The target is limonene-1,2-epoxide hydrolase from Actinomycetota.

Target sequence: MSSAPSPAATVDAFIAAICADDLERALTMVSDDVVYDNVPVGAVEGPDGIRQVLGGFLAPATGIDWVVHRQVAEGGTVMNERTDRFEMGGTWHELPVMGVFEVADGRITLWRDYFDMAPLQALLGGG

Starting nanobody, numbered sequentially along the chain: EVQLVESGGGLVQAGGSLRLSCVASGIILNKYVIAWYRQPPGNERDWVATIWLEVTMYADSVKGRFTVSRDNAKNTLYLQMNSLEPEDTATYYCWDAGNDIWGQGTLVTVSS

The two are predicted to dock like this:
């Protein structure tokens, strides 16, 4: 039996699970008190909060391809620069994101994403 | 009983408008994610619009013509549909993501 994965490996597996459209597997990698913070719009708590907010956002997606460009880790903190690509209505959309993760005992306790709302609104918003 | 009930569908000429309502009973509409989908005759269910947290999101085909909103005091989700086209003909469903509950649907028919 292997020991708990490194914080970086935990984040890698978490993103891979989401890209595989396997949110329930991803949720095994978060703590019961995880905070999921989409900085422009607000934070939710717990695995069920992630299921509702992330799962609800991605529900219309027919493809998920989050591309990590760089990642650094120090202790339990992992930070990455990525492009979150998702296909909705036959069109791939891209959102540049900076993510901060805190990891303890092989489980994510904080997931905070920084992104600009203007590109998201231009791609998906109405009005 | 826990349910979502859509209303406001009907027959409308192209270029016209309709407002759909989705009233929840037995539950409070999910505070994070609620959505509209539609199923054209003989086709798969297609995403229309979502309220994601406090952000509205729309499929490309309806942007600028449809507006999703909610009234928490009435426990109701709305879809305002303007500039309707025959391609908008479908049964429209609301979806509460947190409870994974769908309404029974309301039929919209847009004639040319």
């Amino acid at each position: 039996m292997s020991s708990a994965p490194s914080p970086a490996a935990t984040v890698d597996a978490f993103i891979a699970a989401i890209c595989a459209d396997d949110l329930e597997r991803a949720l095994t990698m978060v703590s019961d008190d995880v905070v999921y913070d989409n900085v422009p719009v607000g934070a939710v708590e717990g695995p069920d909060g992630i299921r509702q907010v992330l799962g609800g956002f991605l529900a219309p997606a027919t493809g998920i391809d989050w591309v990590v460009h760089r990642q650094v880790a120090e202790g339990g903190t992992v930070m990455n620069e990525r492009t979150d690509r998702f296909e909705m209505g036959g069109t791939w959309h891209e959102l540049p994101v900076m993510g901060v993760f805190e990891v303890a005992d092989g489980r994510i306790t904080l997931w905070r994403d920084y992104f600009d709302m203007a590109p998201l609104q231009a791609l998906l918003g109405g009005g | 009983e826990v349910q979502l009930v859509e209303s406001g569908g009907g027959l409308v000429q192209a270029g016209g408008s309709l407002r759909l309502s989705c009233v929840a009973s037995g539950i409070i509409l999910n505070k994070y994610v609620i959505a509209w989908y539609r199923q054209p005759p003989g086709n798969e269910r297609d995403w229309v619009a979502t309220i994601w947290l406090e952000v509205t999101m729309y499929a490309d085909s309806v942007k600028g013509r449809f507006t999703v909103s909610r009234d928490n005091a009435k426990n109701t989700l709305y879809l305002q549909m303007n500039s309707l086209e025959p391609e908008d003909t479908a049964t429209y469903y609301c979806w509460d993501a947190g409870n994974d509950i769908w309404g029974q649907g309301t039929l919209v028919t847009v004639s040319s």

All the structures and binding effects here are predicted by computation, and none is measured.

## Design 1: T56F and Y58T

We begin in the binder's CDR2 with T56F and Y58T. T56 only grazes target L124, G125 and G126, while Y58 shares a backbone hydrogen bond with L124 and lies against both glycines.

Computed binding goes down sharply, so the starting nanobody remains our reference. F56 reaches target G126 and G127, and T58 keeps the backbone bond but loses the glycines. A flat ring may cover that exposed backbone better than threonine can.

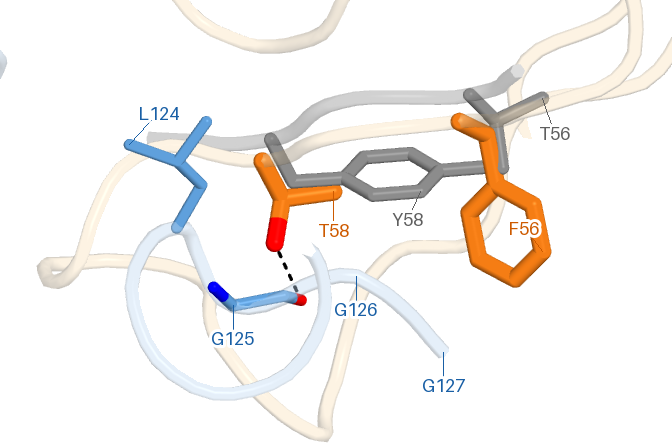
T56F and Y58T beside target L124 to G127, with old side chains gray, new ones orange and target residues blue. These views use one predicted model apiece and draw its polar contacts as dashes; the text counts only contacts that most of the models share.

## Design 2: Y32D and V55Y

Next come Y32D in CDR1 and V55Y in CDR2. The tyrosine rests against target V44, Q52 and V53, and the valine against target M117.

This design is inferior by the score. D32 finds no steady partner, while Y55 meets target L95 and L124 and hydrogen-bonds to the backbone of D116. The binder shifts position, perhaps to accommodate the larger residue at 55.

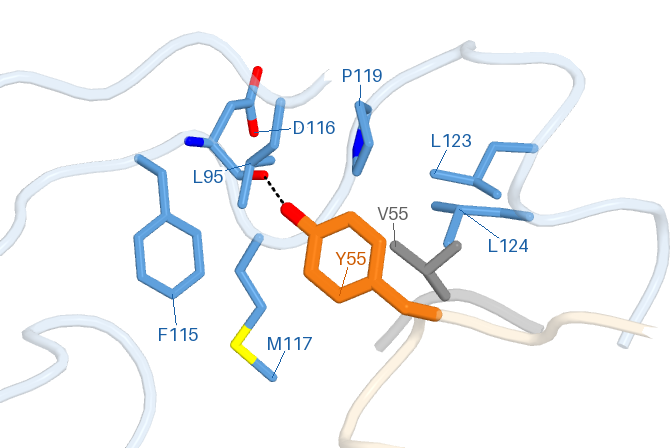
V55Y near target L95, D116, M117 and L124, with the old binder laid onto the new pose.

## Design 3: N30S and W95R

N30S replaces a CDR1 residue that hydrogen-bonds to target Q52, and W95R replaces a CDR3 ring lying against target A59.

The result is far inferior by the score. S30 has no lasting contact, and R95 hardly reaches A59. A charged, flexible chain is probably a poor cover for alanine's methyl group, though either change could be responsible.

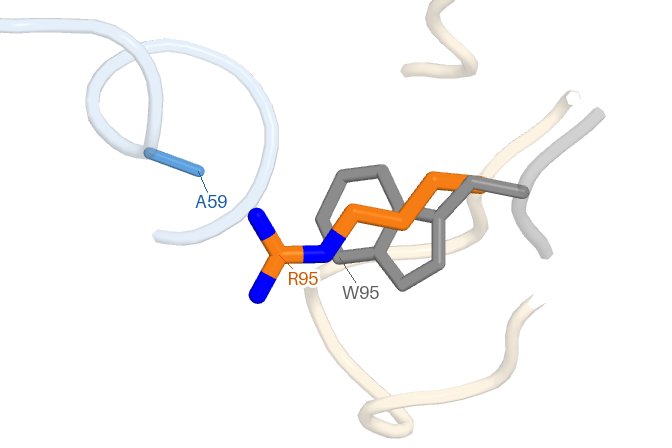
W95R beside target A59.

## Design 4: L53I and Y58F

Back in CDR2, we have L53I and Y58F. The leucine touches target V41 and V53, and the tyrosine holds the stretch from L124 to G126.

Computed binding goes down. I53 retains only V41, F58 loses steady contact, and binder K63 gives up its hydrogen bond to the backbone of target L123. A ring alone may therefore be insufficient at 58, although the missing hydroxyl has no identified partner.

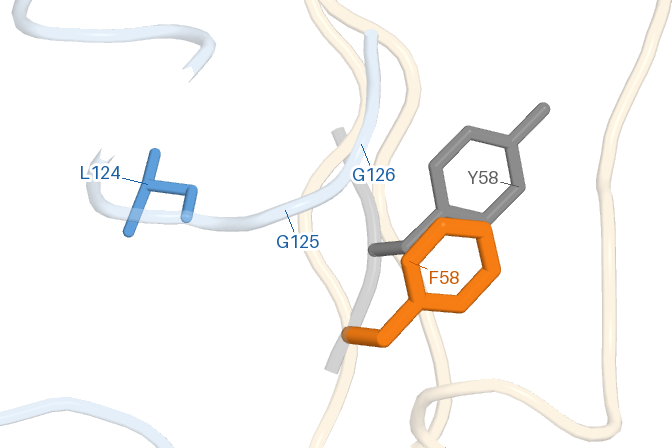
Y58F beside target L124, G125 and G126.

## Design 5: Y32W and V55T

Y32W enlarges the binder's ring against target V44, Q52 and V53. V55T puts a hydroxyl into the side chain touching target M117.

By the score, this one is inferior to the reference. Both new residues keep the old partners, while binder W47 loses target M88. Threonine may suit the greasy methionine less well, but the contacts offer no clear explanation.

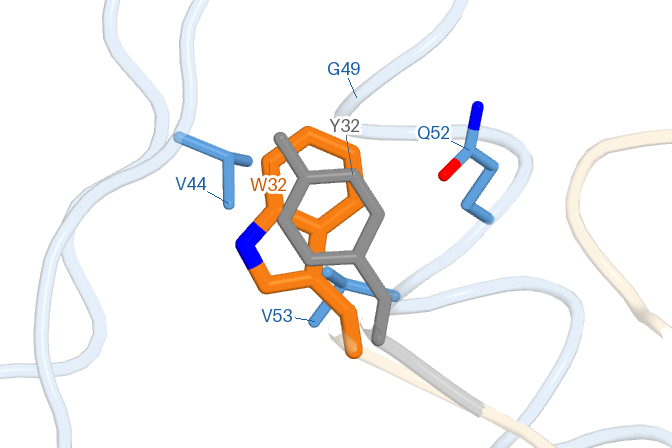
Y32W among target V44, G49, Q52 and V53.

## Design 6: Y32L and G98T

Now Y32L replaces that same ring beside target V44, Q52 and V53, and G98T adds a side chain in CDR3, where glycine just brushes Q52.

Computed binding goes down a long way. The complex cannot be modelled with confidence, so we have no new contacts to read. One possibility is that the loop needs glycine's flexibility.

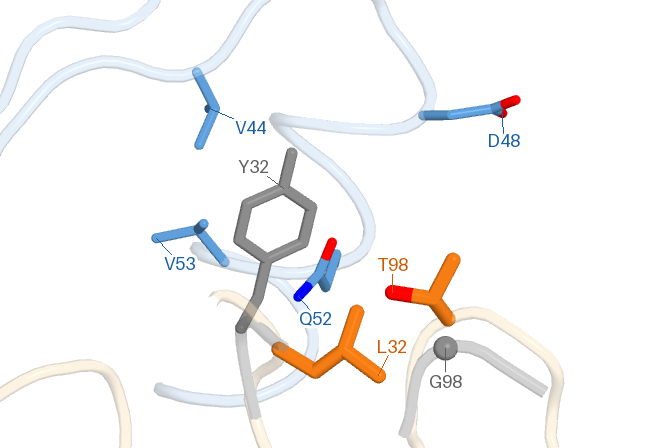
Y32L and G98T with target V44, D48, Q52 and V53.

## Design 7: N30S and T56I

N30S again removes the binder's amide that bonds to target Q52. Its partner is T56I, at a position skimming target L124 to G126.

The design is much inferior by the score, and its placement is too uncertain to interpret. Both designs containing N30S fare badly, but each carries another change, so we cannot single out the serine.

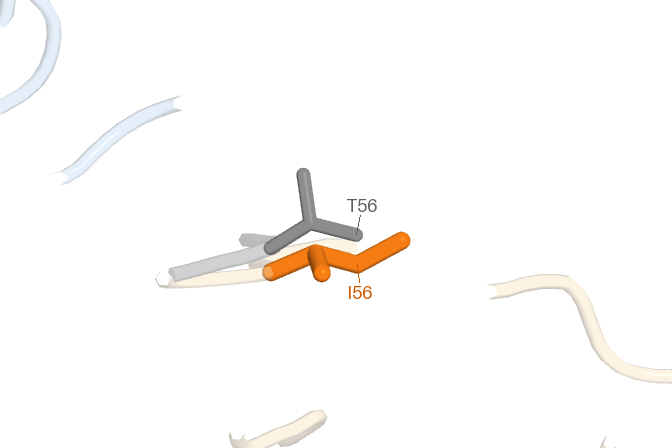
T56I laid onto the earlier design's pose, with no target residue close enough to draw.

## Design 8: L53K and M57I

Both L53K and M57I are in CDR2. The leucine contacts target V41 and V53, and the methionine contacts target F57 and L124.

Computed binding goes up, and this becomes the reference. K53 still touches V41, and I57 keeps both hydrophobic partners. Binder V33 gains target Q52, V53 and F57, while N30 loses its hydrogen bond and Y32 leaves V44 and V53. The benefit may come from this reseating of CDR1, or from stiffer isoleucine fitting its patch well.

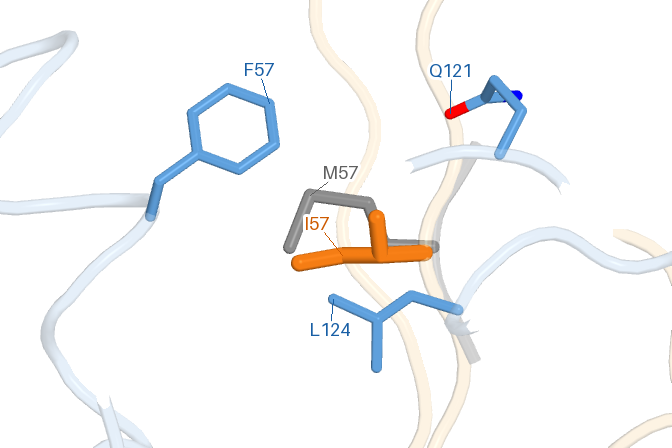
M57I beside target F57, Q121 and L124.

## Design 9: V33T and I57F

V33T alters the CDR1 residue now nestled against target Q52, V53, G56 and F57. I57F enlarges the binder side chain touching target F57 and L124.

By the score, the pair is far inferior. T33 hydrogen-bonds to Q52 but loses V53 and F57. The new phenylalanine adds target M117 and L120, yet binder T50 and W52 both lose target F57. Added polarity and bulk probably disturb the fit around that target ring.

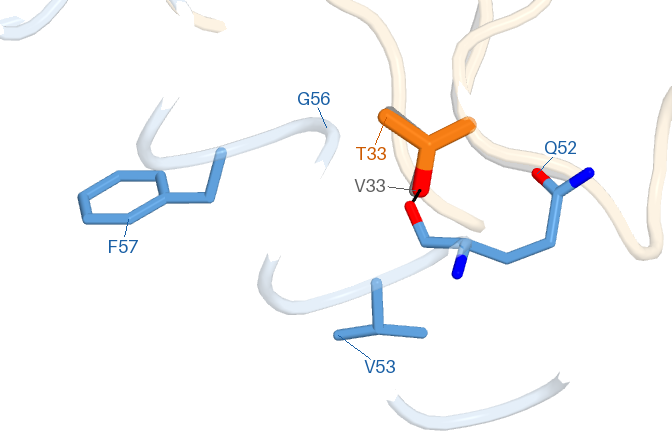
V33T beside target Q52, V53, G56 and F57.

## Design 10: I28K and E54D

I28K changes a CDR1 residue with no steady target contact. E54D shortens a CDR2 acid at the fringe of target P40 and V41.

This design is superior by the score, so both changes go into the reference. Neither new residue makes a lasting contact, which leaves the gain unexplained by the interface. An indirect effect on loop shape is possible.

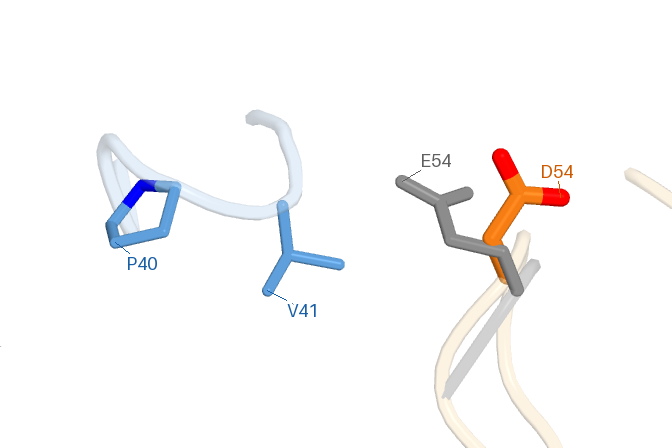
E54D near target P40 and V41.

## Design 11: Y32S and G98N

Y32S and G98N both sit near target Q52, which the binder's tyrosine leans against and its glycine only grazes.

Computed binding goes down steeply. S32 has no stable contact. N98 hydrogen-bonds to Q52, but binder V33 loses its own backbone bond to Q52 and its contact with target F57. The asparagine may be competing with a more useful arrangement.

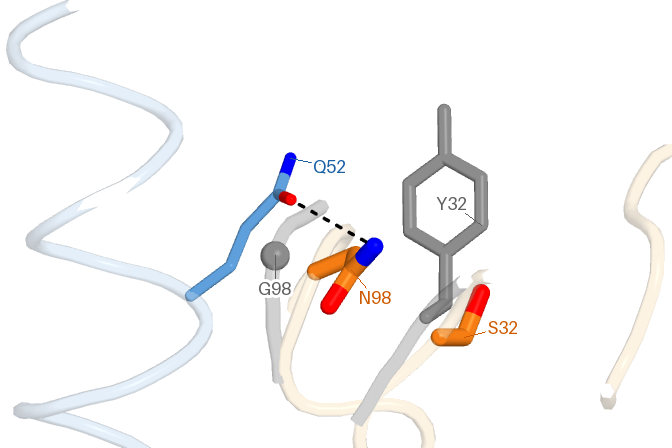
G98N and Y32S around target Q52.

## Design 12: I57L and Y58R

I57L rearranges the binder side chain against target F57 and L124. Y58R replaces its neighbor, which bonds to the L124 backbone and covers G125 and G126.

We get a design far inferior by the score. L57 keeps the same partners, while R58 hydrogen-bonds to the G125 backbone in place of tyrosine's contacts. That bond seems a poor exchange, though leucine's different shape may also cost something.

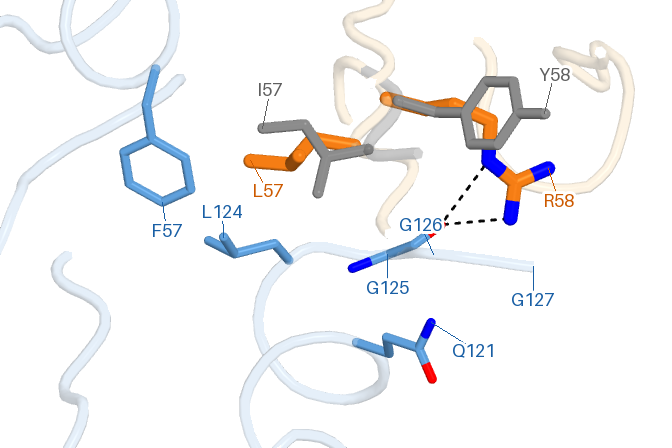
Y58R and I57L beside target F57, Q121 and L124 to G127.

## Design 13: K31E and K53Y

K31E reverses a CDR1 charge at the edge of target Q52. K53Y replaces the CDR2 lysine touching target V41.

Computed binding goes down heavily. E31 stays peripheral, and Y53 contacts target V53 as well as V41. Meanwhile binder V33 loses target Q52 and F57, suggesting that the new ring pushes it out of place.

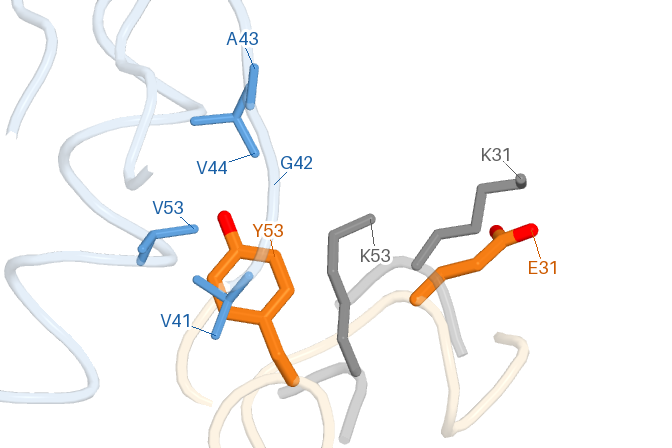
K53Y and K31E with target V41 to V44 and V53.

## Design 14: Y32F and G98Q

Y32F removes the hydroxyl from the binder's ring against target Q52, and G98Q lengthens the residue that skims the same glutamine.

The score rates this design inferior. F32 preserves the contact, and Q98 both touches Q52 and hydrogen-bonds to it. These contacts do not explain the decline, though giving up glycine may strain CDR3.

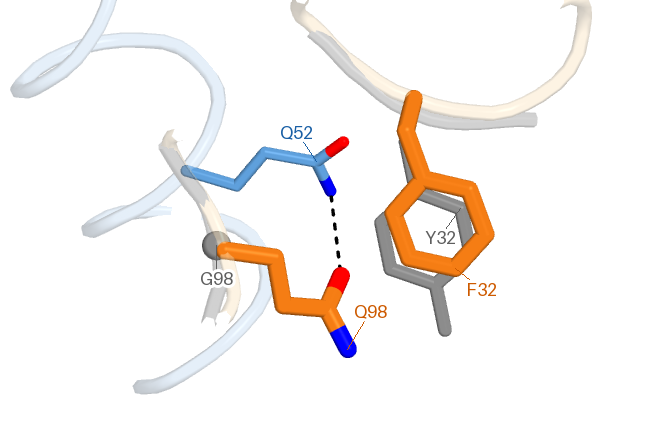
G98Q and Y32F around target Q52.

## Design 15: V33I and I34L

In CDR1, V33I enlarges the residue that bonds through its backbone to target Q52 and touches V53, G56 and F57. I34L changes a neighbor without steady target contact.

Computed binding goes down by a wide margin. I33 keeps V53, G56 and F57 but loses Q52, and L34 stays out of contact. The site may be too tight for an extra carbon, or leucine may alter the loop's support.

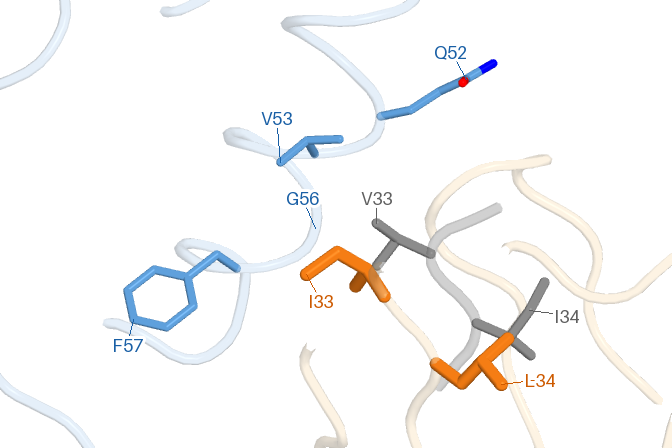
V33I and I34L with target Q52, V53, G56 and F57.

## Design 16: K31G and Y58N

K31G removes a binder side chain that only brushes target Q52. Y58N replaces the tyrosine lying along target L124 to G126.

Against the reference, this is inferior by the score. G31 remains marginal, and N58 makes only glancing contacts, without the backbone bond. Once more, tyrosine appears to hold this end of the target better than its substitute.

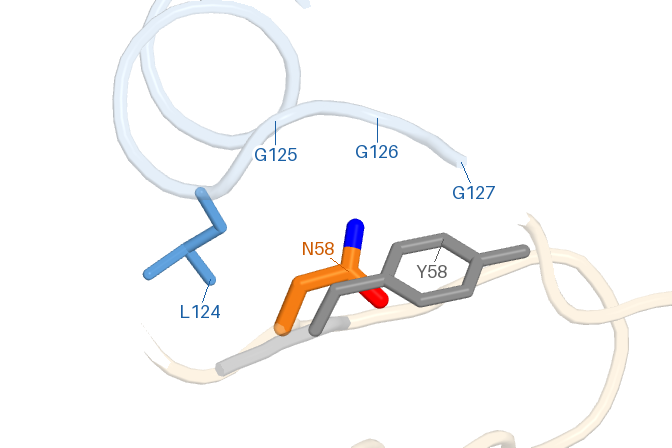
Y58N beside target L124 to G127.

## Design 17: K31E and Y32S

Here K31E and Y32S come together in CDR1. The lysine grazes target Q52, and the tyrosine rests against it.

Computed binding goes up, giving us a new reference. E31 and S32 touch Q52 only lightly, so no new contact explains the gain. Evidently the ring at 32 is dispensable here. Both changes appeared earlier in designs that fared badly, which casts suspicion on their partners there, K53Y and G98N.

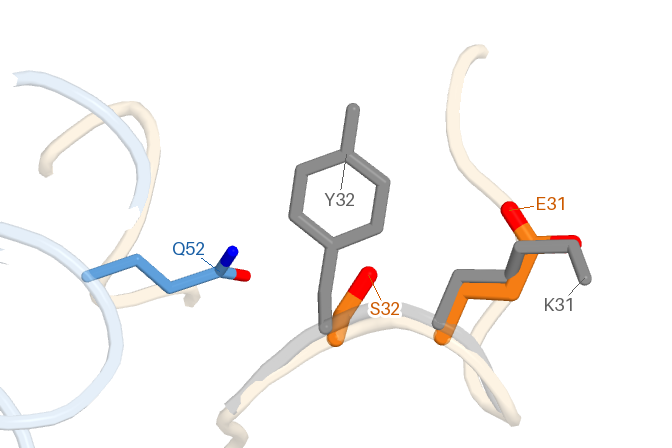
Y32S and K31E near target Q52.

## Design 18: I57L and G98I

I57L alters the binder's contact with target F57 and L124, while G98I puts a branched side chain where glycine skims target Q52.

The outcome is far inferior by the score, with no reliable placement of the binder. Both I57L and substitutions at 98 have accompanied declines before, so either could be the cause.

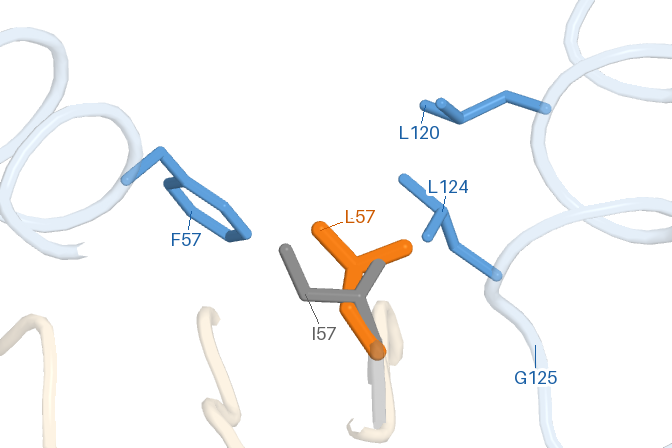
I57L laid onto the earlier design's pose, near target F57, L120, L124 and G125.

## Design 19: K53Y and G98L

K53Y replaces the binder's lysine, now against target V41 and G42. G98L replaces the glycine at the margin of target Q52.

Computed binding goes down sharply. Y53 touches target V41 and V53, and L98 touches target D48 and Q52. As in design 13, binder V33 loses its Q52 backbone bond and its F57 contact, strengthening the inference that tyrosine at 53 displaces it.

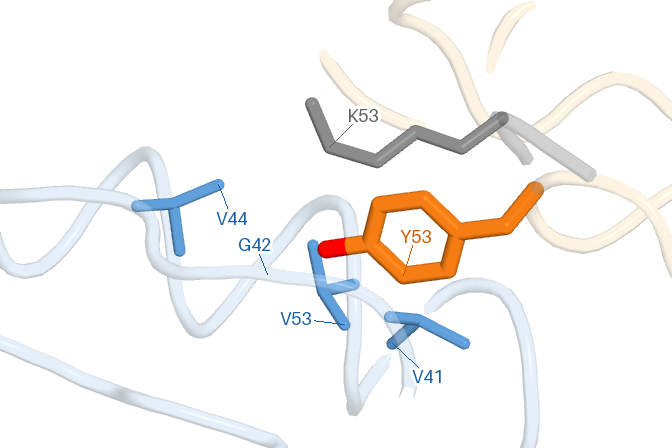
K53Y beside target V41, G42, V44 and V53.

## What this target wants

The best overall is design 17, which carries I28K, K31E, Y32S, L53K, E54D and M57I. It is far superior to the start by the score, and its interface is modelled with confidence.

Final sequence: EVQLVESGGGLVQAGGSLRLSCVASGIKLNESVIAWYRQPPGNERDWVATIWKDVTIYADSVKGRFTVSRDNAKNTLYLQMNSLEPEDTATYYCWDAGNDIWGQGTLVTVSS

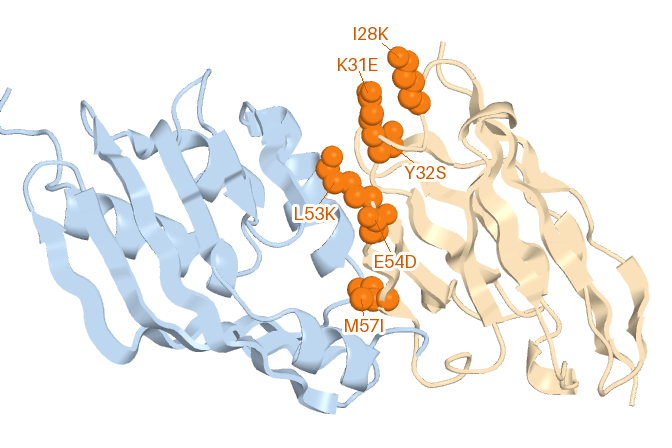
The final complex, with the target pale blue, the binder pale orange and side chains that differ from the start as orange spheres.

The predictions favor a close, largely hydrophobic fit around target F57, supplied by binder V33, T50, W52, V55 and I57. Compact, branched side chains suit 33, 55 and 57, with V33 also bonding through its backbone to target Q52. Binder W52 and the flexible K53 cover target V41 and G42.

Around that center, they favor keeping the binder's large rings: W47 against target P60 and M88, W95 against G56 and A59, and Y58 along L124 to G126. Y58 and K63 also hydrogen-bond to the target backbone there. Polar residues suit the peripheral binder positions 28, 31, 32 and 54.

Since the changes come in pairs, individual effects remain inferences. Still, the predictions argue against replacing Y58 or G98, putting tyrosine at 53, or adding bulk at 33, 55 or 57. Above all, they disfavor new contacts gained at the expense of the fit around target F57.